Client: The target is VPS26, retromer complex component B, from Neognathae.

Target sequence: KDLARPGEFTQSQTFDFEFTHVEKPYESYTGQNVKLRYFLRATVSRRLNDVVKEMDIVVHTLSTYPELNSSIKMEVGIEDCLHIEFEYNKSKYHLKDVIVGKIYFLLVRIKIKHMEIDIIKRETTGTGPNVYHENDTIAKYEIMDGAPVRGESIPIRLFLAGYELTPTMRDINKKFSVRYYLNLVLIDEEERRYFKQQEVVLWRKGDIVRKSMSHQAAIASQRFEGTSSHTEAKTPSQPAENNGRQ

Starting nanobody: EVQLVESGGGVVQPGRSLRLSCAASGFTLSDDAIHWVRQAPGKGLEWIGYIIFFDTTNYNPSLKSLVTISRDDSTNTLYLQMNSLRAEDTAIYYCAKAPANIAAPGGIGGLAYWGKGTLVTVSS

Folding the sequences together gives this model.
């Protein structure tokens, strides 16, 4: 969009602009090996050199509570040694949510010295034979109140607030994914590791329903004064579904 | 059916490096603990290390500085990188799998599935 006619600038000027109906199918994301950014670029065309300034815009995908959000129930059994059932109360959590669950010990013939749940972020880039994974342990939540015995039920309450989490992103523009896993780990006195991983979906809650929704529209209409940025831009291929995708 | 097939063995000079491969089929490599184990001539089995989900590894302390275990989920293949090979590293090298959801350091007795092995000879 042209903001001014050719001519000479002798003093500071301010120009208004507005972009309506901008497609923003994906959330902004900065990871170890990939960036997805949105930005405004202003160019002052000059005879010798153009002046170019960029200003980044952070786009968040906001969702409401998913209609289908079943608990996750799983069993892990090692014959004659250990048998547990465990549950996470949901399969989808918002970024400030609390993961509520329990571990029930049906059989325990070994002494467990350590139990934890890890939150693992797995960033995947590439396709086919050129796939690269980056795993980042976001949290380790220790769940141990003495060695468990048969019939014991141990509660899980893992607060997600305070961690730097982003929503789950699957197959973004056929270039990258960001997935999250809960990894239950038990370690016995002989250093045997009993583990079970489970993918969960994280989503950004957009439950702010106020008259200030027009405030965000006004911020998006702000005048451009120029900033600098240097990162490649990605063109999203299509809107991602809401957080109800499985 | 679960199958493990080792390859990459052969004759190598002392001081050199060698990477062994273990092609897995019949299961998803990332869901299980997979081990490398070796047996030198006339000796018992020696546990080298394992890799589990999220690329977590655990090594025999006596070999830790000499070996690296990695995997490629896209090809369902496990690797053992060995460096600064010595004559005492001559052995048949196996990849082996424990039952799902369990990984034990040094726990050779719990490994239910084994490959046929690949021979590495370190010789001048």
């Amino acid at each position: 969009k042209d903001l001014a006619r050719p001519g000479e600038f002798t003093q500071s000027q301010t120009f208004d602009f507005e972009f309506t109906h901008v497609e923003k199918p994906y959330e902004s994301y900065t990871g170890q090996n990939v960036k997805l950014r949105y930005f405004l670029r202003a160019t002052v065309s000059r005879r010798l050199n153009d002046v170019v300034k960029e200003m980044d815009i952070v786009v968040h995908t906001l969702s409401t509570y998913p209609e289908l959000n079943s608990s996750i129930k799983m069993e892990v059994g090692i014959e004659d040694c250990l048998h547990i059932e465990f549950e996470y109360n949901k399969s989808k959590y918002h970024l400030k949510d609390v993961i509520v669950g329990k571990i029930y010990f049906l059989l325990v013939r070994i002494k467990i010295k350590h139990m934890e749940i890890d939150i693992i972020k797995r960033e995947t880039t590439g396709t086919g034979p050129n796939v690269y994974h980056e795993n980042d342990t976001i949290a380790k939540y220790e769940i141990m109140d003495g060695a468990p015995v048969r019939g014991e039920s141990i509660p899980i309450r893992l607060f997600l607030a305070g961690y730097e989490l982003t929503p789950t992103m699957r197959d973004i523009n056929k270039k990258f994914s960001v997935r999250y896993y809960l990894n239950l780990v038990l370690i016995d006195e002989e250093e045997r590791r009993y583990f079970k991983q489970q993918e969960v979906v994280l989503w950004r809650k957009g439950d702010i329903v106020r008259k200030s929704m027009s405030h965000q529209a006004a911020i998006a209409s702000q005048r451009f004064e120029g900033t600098s940025s240097h990162t490649e831009a990605k063109t999203p291929s299509q809107p991602a579904e809401n957080n109800g995708r499985q | 059916e679960v199958q493990l097939v080792e390859s990459g063995g052969g004759v190598v000079q002392p001081g050199r490096s060698l990477r062994l491969s273990c092609a897995a089929s019949g299961f998803t490599l990332s869901d299980d603990a997979i081990h490398w184990v070796r047996q030198a001539p006339g000796k018992g089995l020696e546990w080298i290390g394992y890799i589990i989900f999220f690329d977590t590894t655990n090594y025999n302390p006596s070999l830790k500085s000499l070996v690296t275990i990695s995997r490629d989920d896209s090809t369902n293949t496990l690797y053992l990188q060995m460096n600064s090979l010595r004559a005492e590293d001559t052995a048949i090298y196996y990849c082996a799998k424990a039952p799902a959801n369990i990984a034990a350091p040094g726990g050779i007795g719990g490994l239910a599935y084994w490959g046929k092995g690949t021979l590495v000879t370190v010789s001048s």

Consultant: The structures and binding effects here are all model predictions, so experiments might show something different.

Client: The first round is G109->D/G110->L, in the binder's CDR3, where neither glycine has a steady target contact. Does it weaken or strengthen binding?

Consultant: It strengthens predicted binding, and this variant becomes the reference, the design that edits build on and are compared with. L110 only grazes target C81, and D109 has no steady partner. The pose shifts: binder F54 reaches target R122 and binder P99 meets target E79, while CDR3 contacts with target E191 to R193 are lost. The benefit may therefore be indirect, through loop shape.

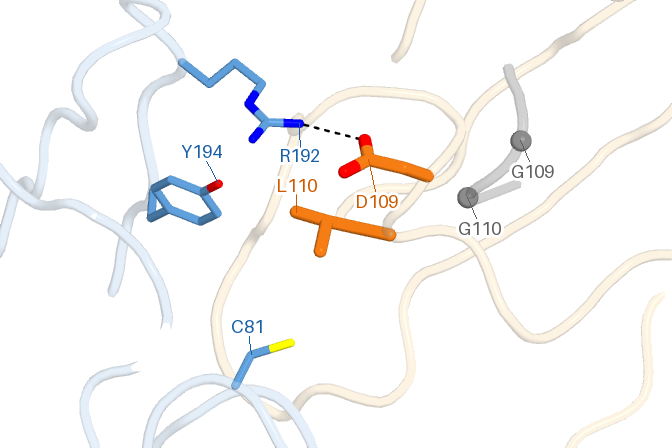
G109->D/G110->L near target C81, R192 and Y194, with old side chains gray, new ones orange and target residues blue. Throughout, dashed lines are the polar contacts of just the one model drawn; the text counts only contacts that most of the models share.

Client: Next is Y50->S/I52->V/D55->Q, in CDR2. Y50 brushes target F195, I52 rests against it, and D55 has no steady contact. Does the variant still hold on as well?

Consultant: No, it is predicted to hold on far less well. No reliable pose emerges, so there are no new contacts to read. Shrinking two side chains beside target F195 may remove support, though the three substitutions cannot be separated.

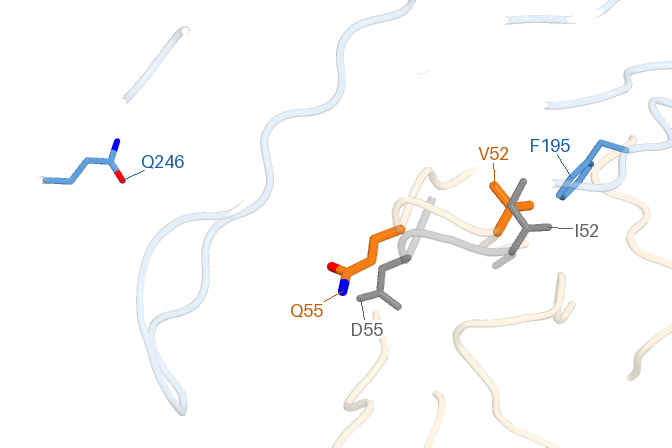
I52->V and D55->Q, with target F195 and Q246.

Client: Binder P99 lies against target E79, and their backbones share a hydrogen bond. Is binding enhanced by P99->K?

Consultant: No, predicted binding is diminished. K99 forms a salt bridge with E79, but the backbone bond goes and the pose shifts, separating binder F54 from target Q197. Proline's rigidity may be worth more here than a charge pair.

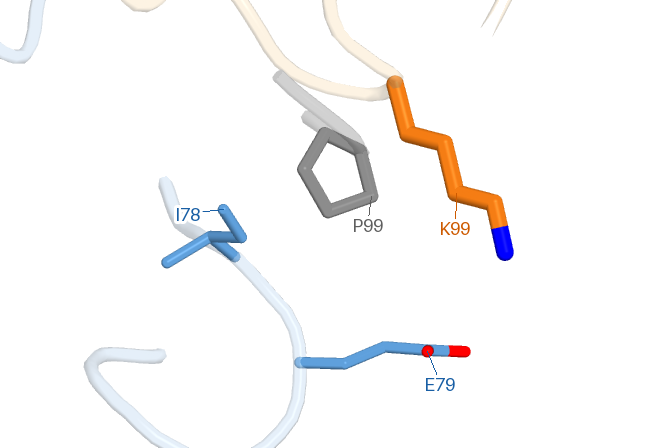
P99->K beside target I78 and E79.

Client: Its neighbor A100 sits against target I78. Will A100->G let the binder engage more strongly?

Consultant: No, less strongly, by prediction. G100 merely skims target G77, and the shifted pose loses binder P99's contacts with target E79, despite gains elsewhere. Alanine's methyl group probably both covers I78 and restrains the loop.

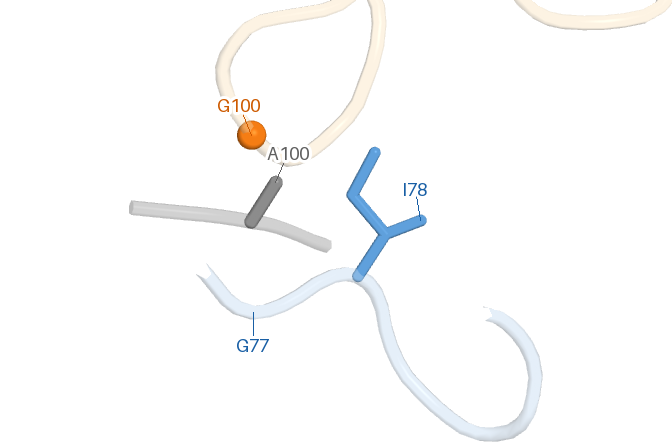
A100->G beside target G77 and I78.

Client: Binder F53 contacts target N183, F195 and Q197, while binder A103 touches F195 and bonds to its backbone. Evaluate the effect of F53->L/A103->F on affinity.

Consultant: There is no discernible effect on computed affinity, so the reference stays. L53 keeps only Q197. F103 lies against target R193 and F195, its backbone bond now going to R193. Gains and losses in the shifted pose seem to cancel.

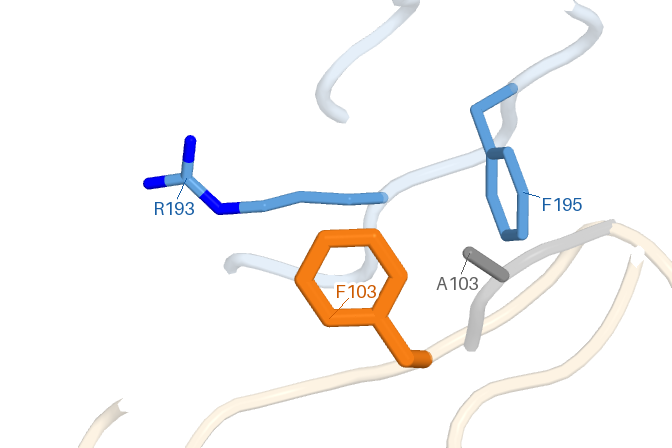
A103->F with target R193 and F195, the old binder laid onto the new pose.

Client: Now D32->N/F53->P/T56->E. F53 has those same three contacts, while D32 in CDR1 and T56 in CDR2 have no steady ones. What's the effect on binding?

Consultant: Positive, as modelled, and this becomes the reference. E56 forms a salt bridge with target R193, P53 fits against target F195 and Q197, and N32 brushes F195. The pose moves, giving up target E79 but adding hydrogen bonds from binder D31 to target Q197 and from binder F54's backbone to target N135. Charge pairing and a stiffer CDR2 are both plausible contributors.

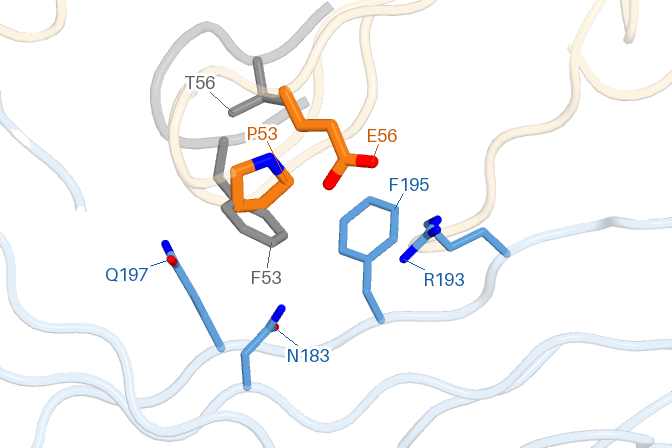
F53->P and T56->E among target N183, R193, F195 and Q197.

Client: Binder F54 now nestles among target I120, N135, Y181, N183 and Q197. Binder N101 touches target F195 and bonds to its backbone, with binder N32 just reaching it. Does N32->L/F54->N/N101->D weaken or strengthen binding?

Consultant: It greatly weakens predicted binding. L32 and D101 keep the old contacts, and D101 adds a salt bridge to target K196. But N54 retains only I120 and the backbone bond to N135, and binder D55 loses a salt bridge with target R122. Removing the aromatic ring is the likeliest cause, although it is not tested alone.

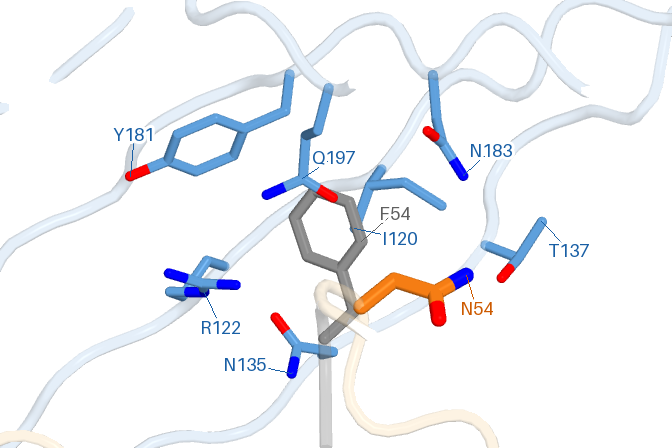
F54->N among target I120, R122, N135, Y181, N183 and Q197.

Client: Take D55->Y/N101->F/I102->M. D55 pairs with target R122 and hydrogen-bonds to target N135, N101 holds target F195, and I102 contacts target I78, R192 and Y194. Does this variant hold on as well as before?

Consultant: No, it is expected to hold on less well. F101 keeps F195 and spreads over target V76, G77, L82 and Y194, while M102 keeps I78 and Y194. Y55 trades both polar interactions for contact with target H133. The added hydrophobic contact apparently fails to repay the losses.

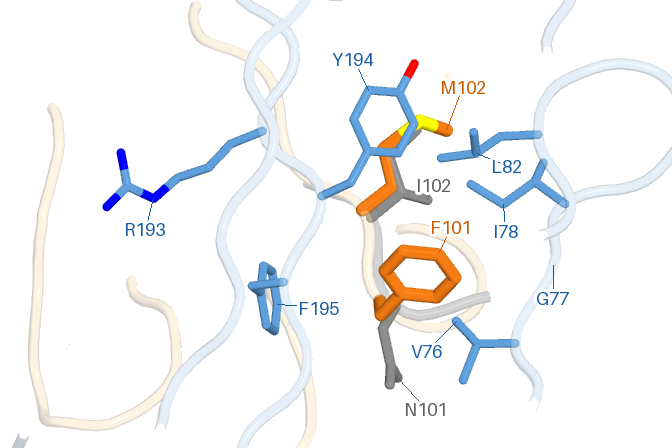
N101->F and I102->M with target V76, G77, I78, L82, Y194 and F195.

Client: N58, in the binder's CDR2, has no steady target contact. Is binding enhanced by N58->G?

Consultant: Yes, modelled binding is enhanced, making this the reference. G58 has no steady contact either. Elsewhere, binder F54 gains target R122, binder A103 settles against target R193, and binder D31 adds a backbone hydrogen bond to target Q197, though binder D73 loses its salt bridge to R122. Glycine may let CDR2 relax, but no direct contact explains the gain.

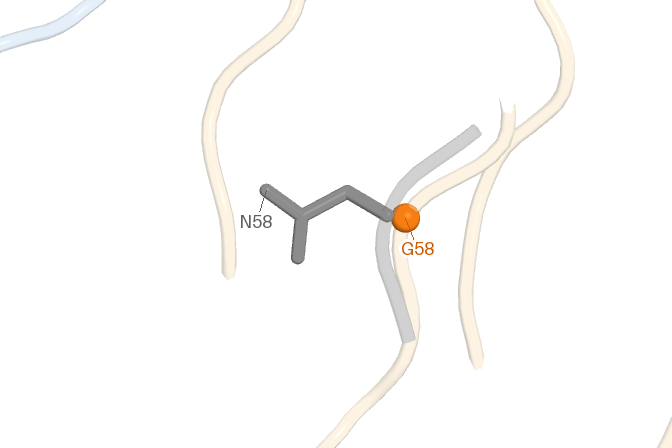
N58->G, with no target residue close enough to be drawn.

Client: Binder I52 leans on target F195, binder I102 on target I78 and Y194, and binder D109 now forms a salt bridge with target R192. Will I52->P/I102->P/D109->A let it engage more strongly?

Consultant: No, far less strongly in the prediction, which yields no dependable pose. The prolines could distort both loops, and alanine cannot pair with arginine, but their shares of the damage are unknown.

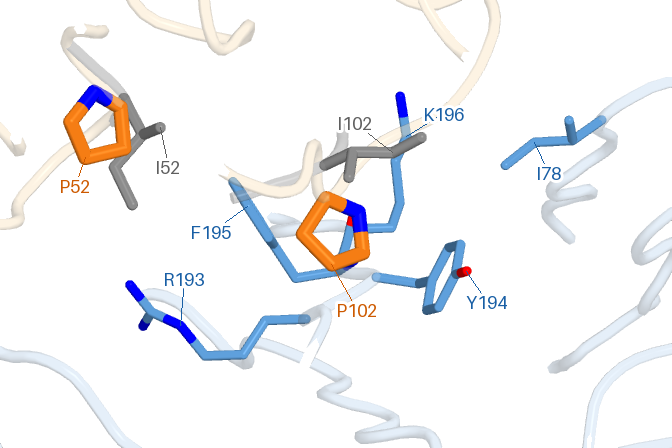
I52->P and I102->P with target I78, Y194 and F195, the variant laid onto the earlier design's pose.

Client: Binder D55 still engages target R122 and N135, and binder L110 lies along target R192. Evaluate the effect of D55->G/L110->G on affinity.

Consultant: Computed affinity decreases sharply. Neither glycine keeps a steady contact, and binder D109 also loses its salt bridge to R192, while binder A100 leaves target I78. The removed side chains probably position the loops as well as making contacts, though either could dominate.

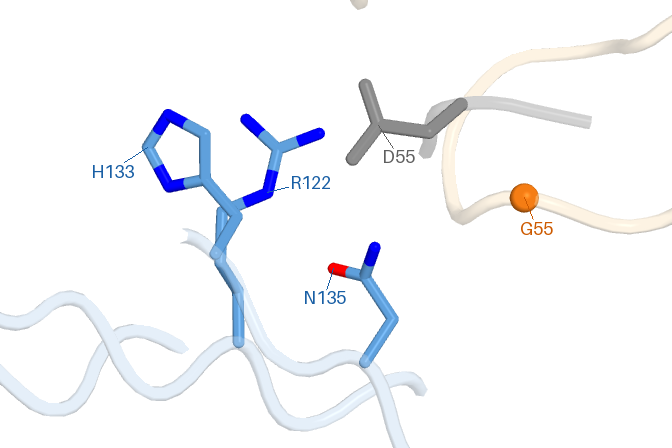
D55->G beside target R122, H133 and N135.

Client: Binder N101 and A103 rest on target F195 and R193 respectively, each bonded backbone to backbone, and N101 also hydrogen-bonds to target Q197. What's the effect of N101->F/A103->W?

Consultant: Negative, and the predicted loss is large. Both backbone bonds survive, F101 adds target V76 and Y194, and W103 adds F195. However, Q197 loses its bonds to binder position 101 and to binder D31's backbone. The contacts explain so large a drop poorly; perhaps the bulky rings strain the fit.

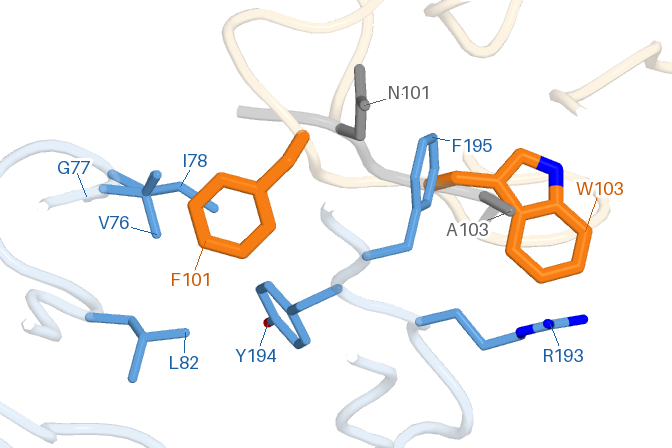
N101->F/A103->W with target V76, I78, R193, Y194 and F195.

Client: Binder D31 hydrogen-bonds to target Q197 through both backbone and side chain. Does D31->G weaken or strengthen binding?

Consultant: It weakens modelled binding. G31 hardly reaches Q197, and binder D55 loses its hydrogen bond to target N135. This lone substitution suggests that aspartate anchors CDR1 and helps steady CDR2.

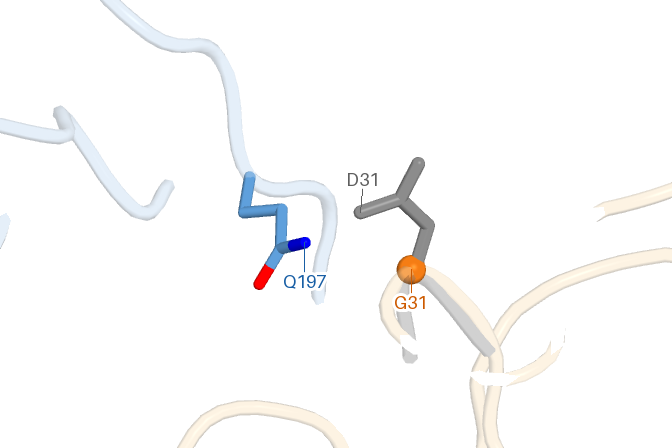
D31->G beside target Q197.

Client: Binder I102 sits against target I78 and Y194. With I102->D, does the binder still hold on as well?

Consultant: No, it is predicted to hold on far less well. D102 still touches both and adds a salt bridge with target R192, while binder F54 loses target R122 and its backbone bond to target N135. Placing a charge against this hydrophobic patch probably costs more in lost hydration than the bridge returns.

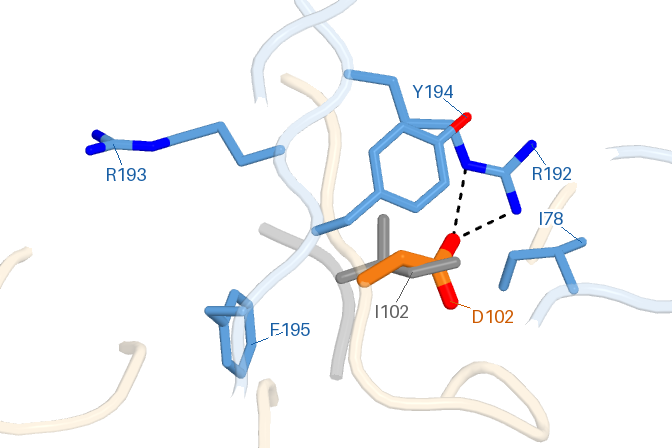
I102->D among target I78, R192, R193, Y194 and F195.

Client: Which design is best overall?

Consultant: The one carrying D32->N/F53->P/T56->E/N58->G/G109->D/G110->L. It is predicted to bind far better than the start, with a confidently modelled interface.

Final sequence: EVQLVESGGGVVQPGRSLRLSCAASGFTLSDNAIHWVRQAPGKGLEWIGYIIPFDETGYNPSLKSLVTISRDDSTNTLYLQMNSLRAEDTAIYYCAKAPANIAAPGGIDLLAYWGKGTLVTVSS

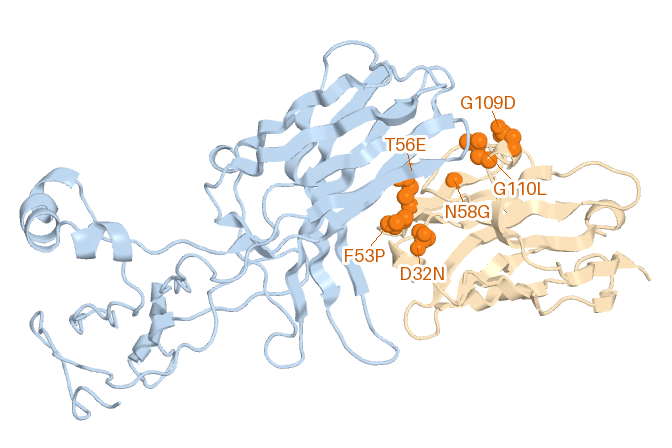
The whole final complex, target pale blue and binder pale orange, with side chains that differ from the start as orange spheres.

Client: What does this target want from a binder?

Consultant: The predictions favor a CDR3 that pairs its backbone, through N101 and A103, with the target strand at F195 and R193. They also favor well-fitted nonpolar side chains: binder A100 and I102 on target I78, binder I52 and P53 on target F195, and an aromatic binder F54 against target I120 and Y181.

Around these, they favor acidic groups facing the target's arginines, with binder D55, E56 and D109 meeting R122, R193 and R192 respectively. Binder L110 also covers R192, binder D31 holds target Q197, and glycine suits binder position 58. The evidence is cleanest at positions 31, 58, 100 and 102, each changed alone.

They disfavor glycine at 31 or 100 and aspartate at 102. With less certainty, because the substitutions come in groups, they disfavor losing F54 or D55, proline at 52 or 102, and phenylalanine at 101. An extra salt bridge or a larger ring does not by itself ensure better predicted binding.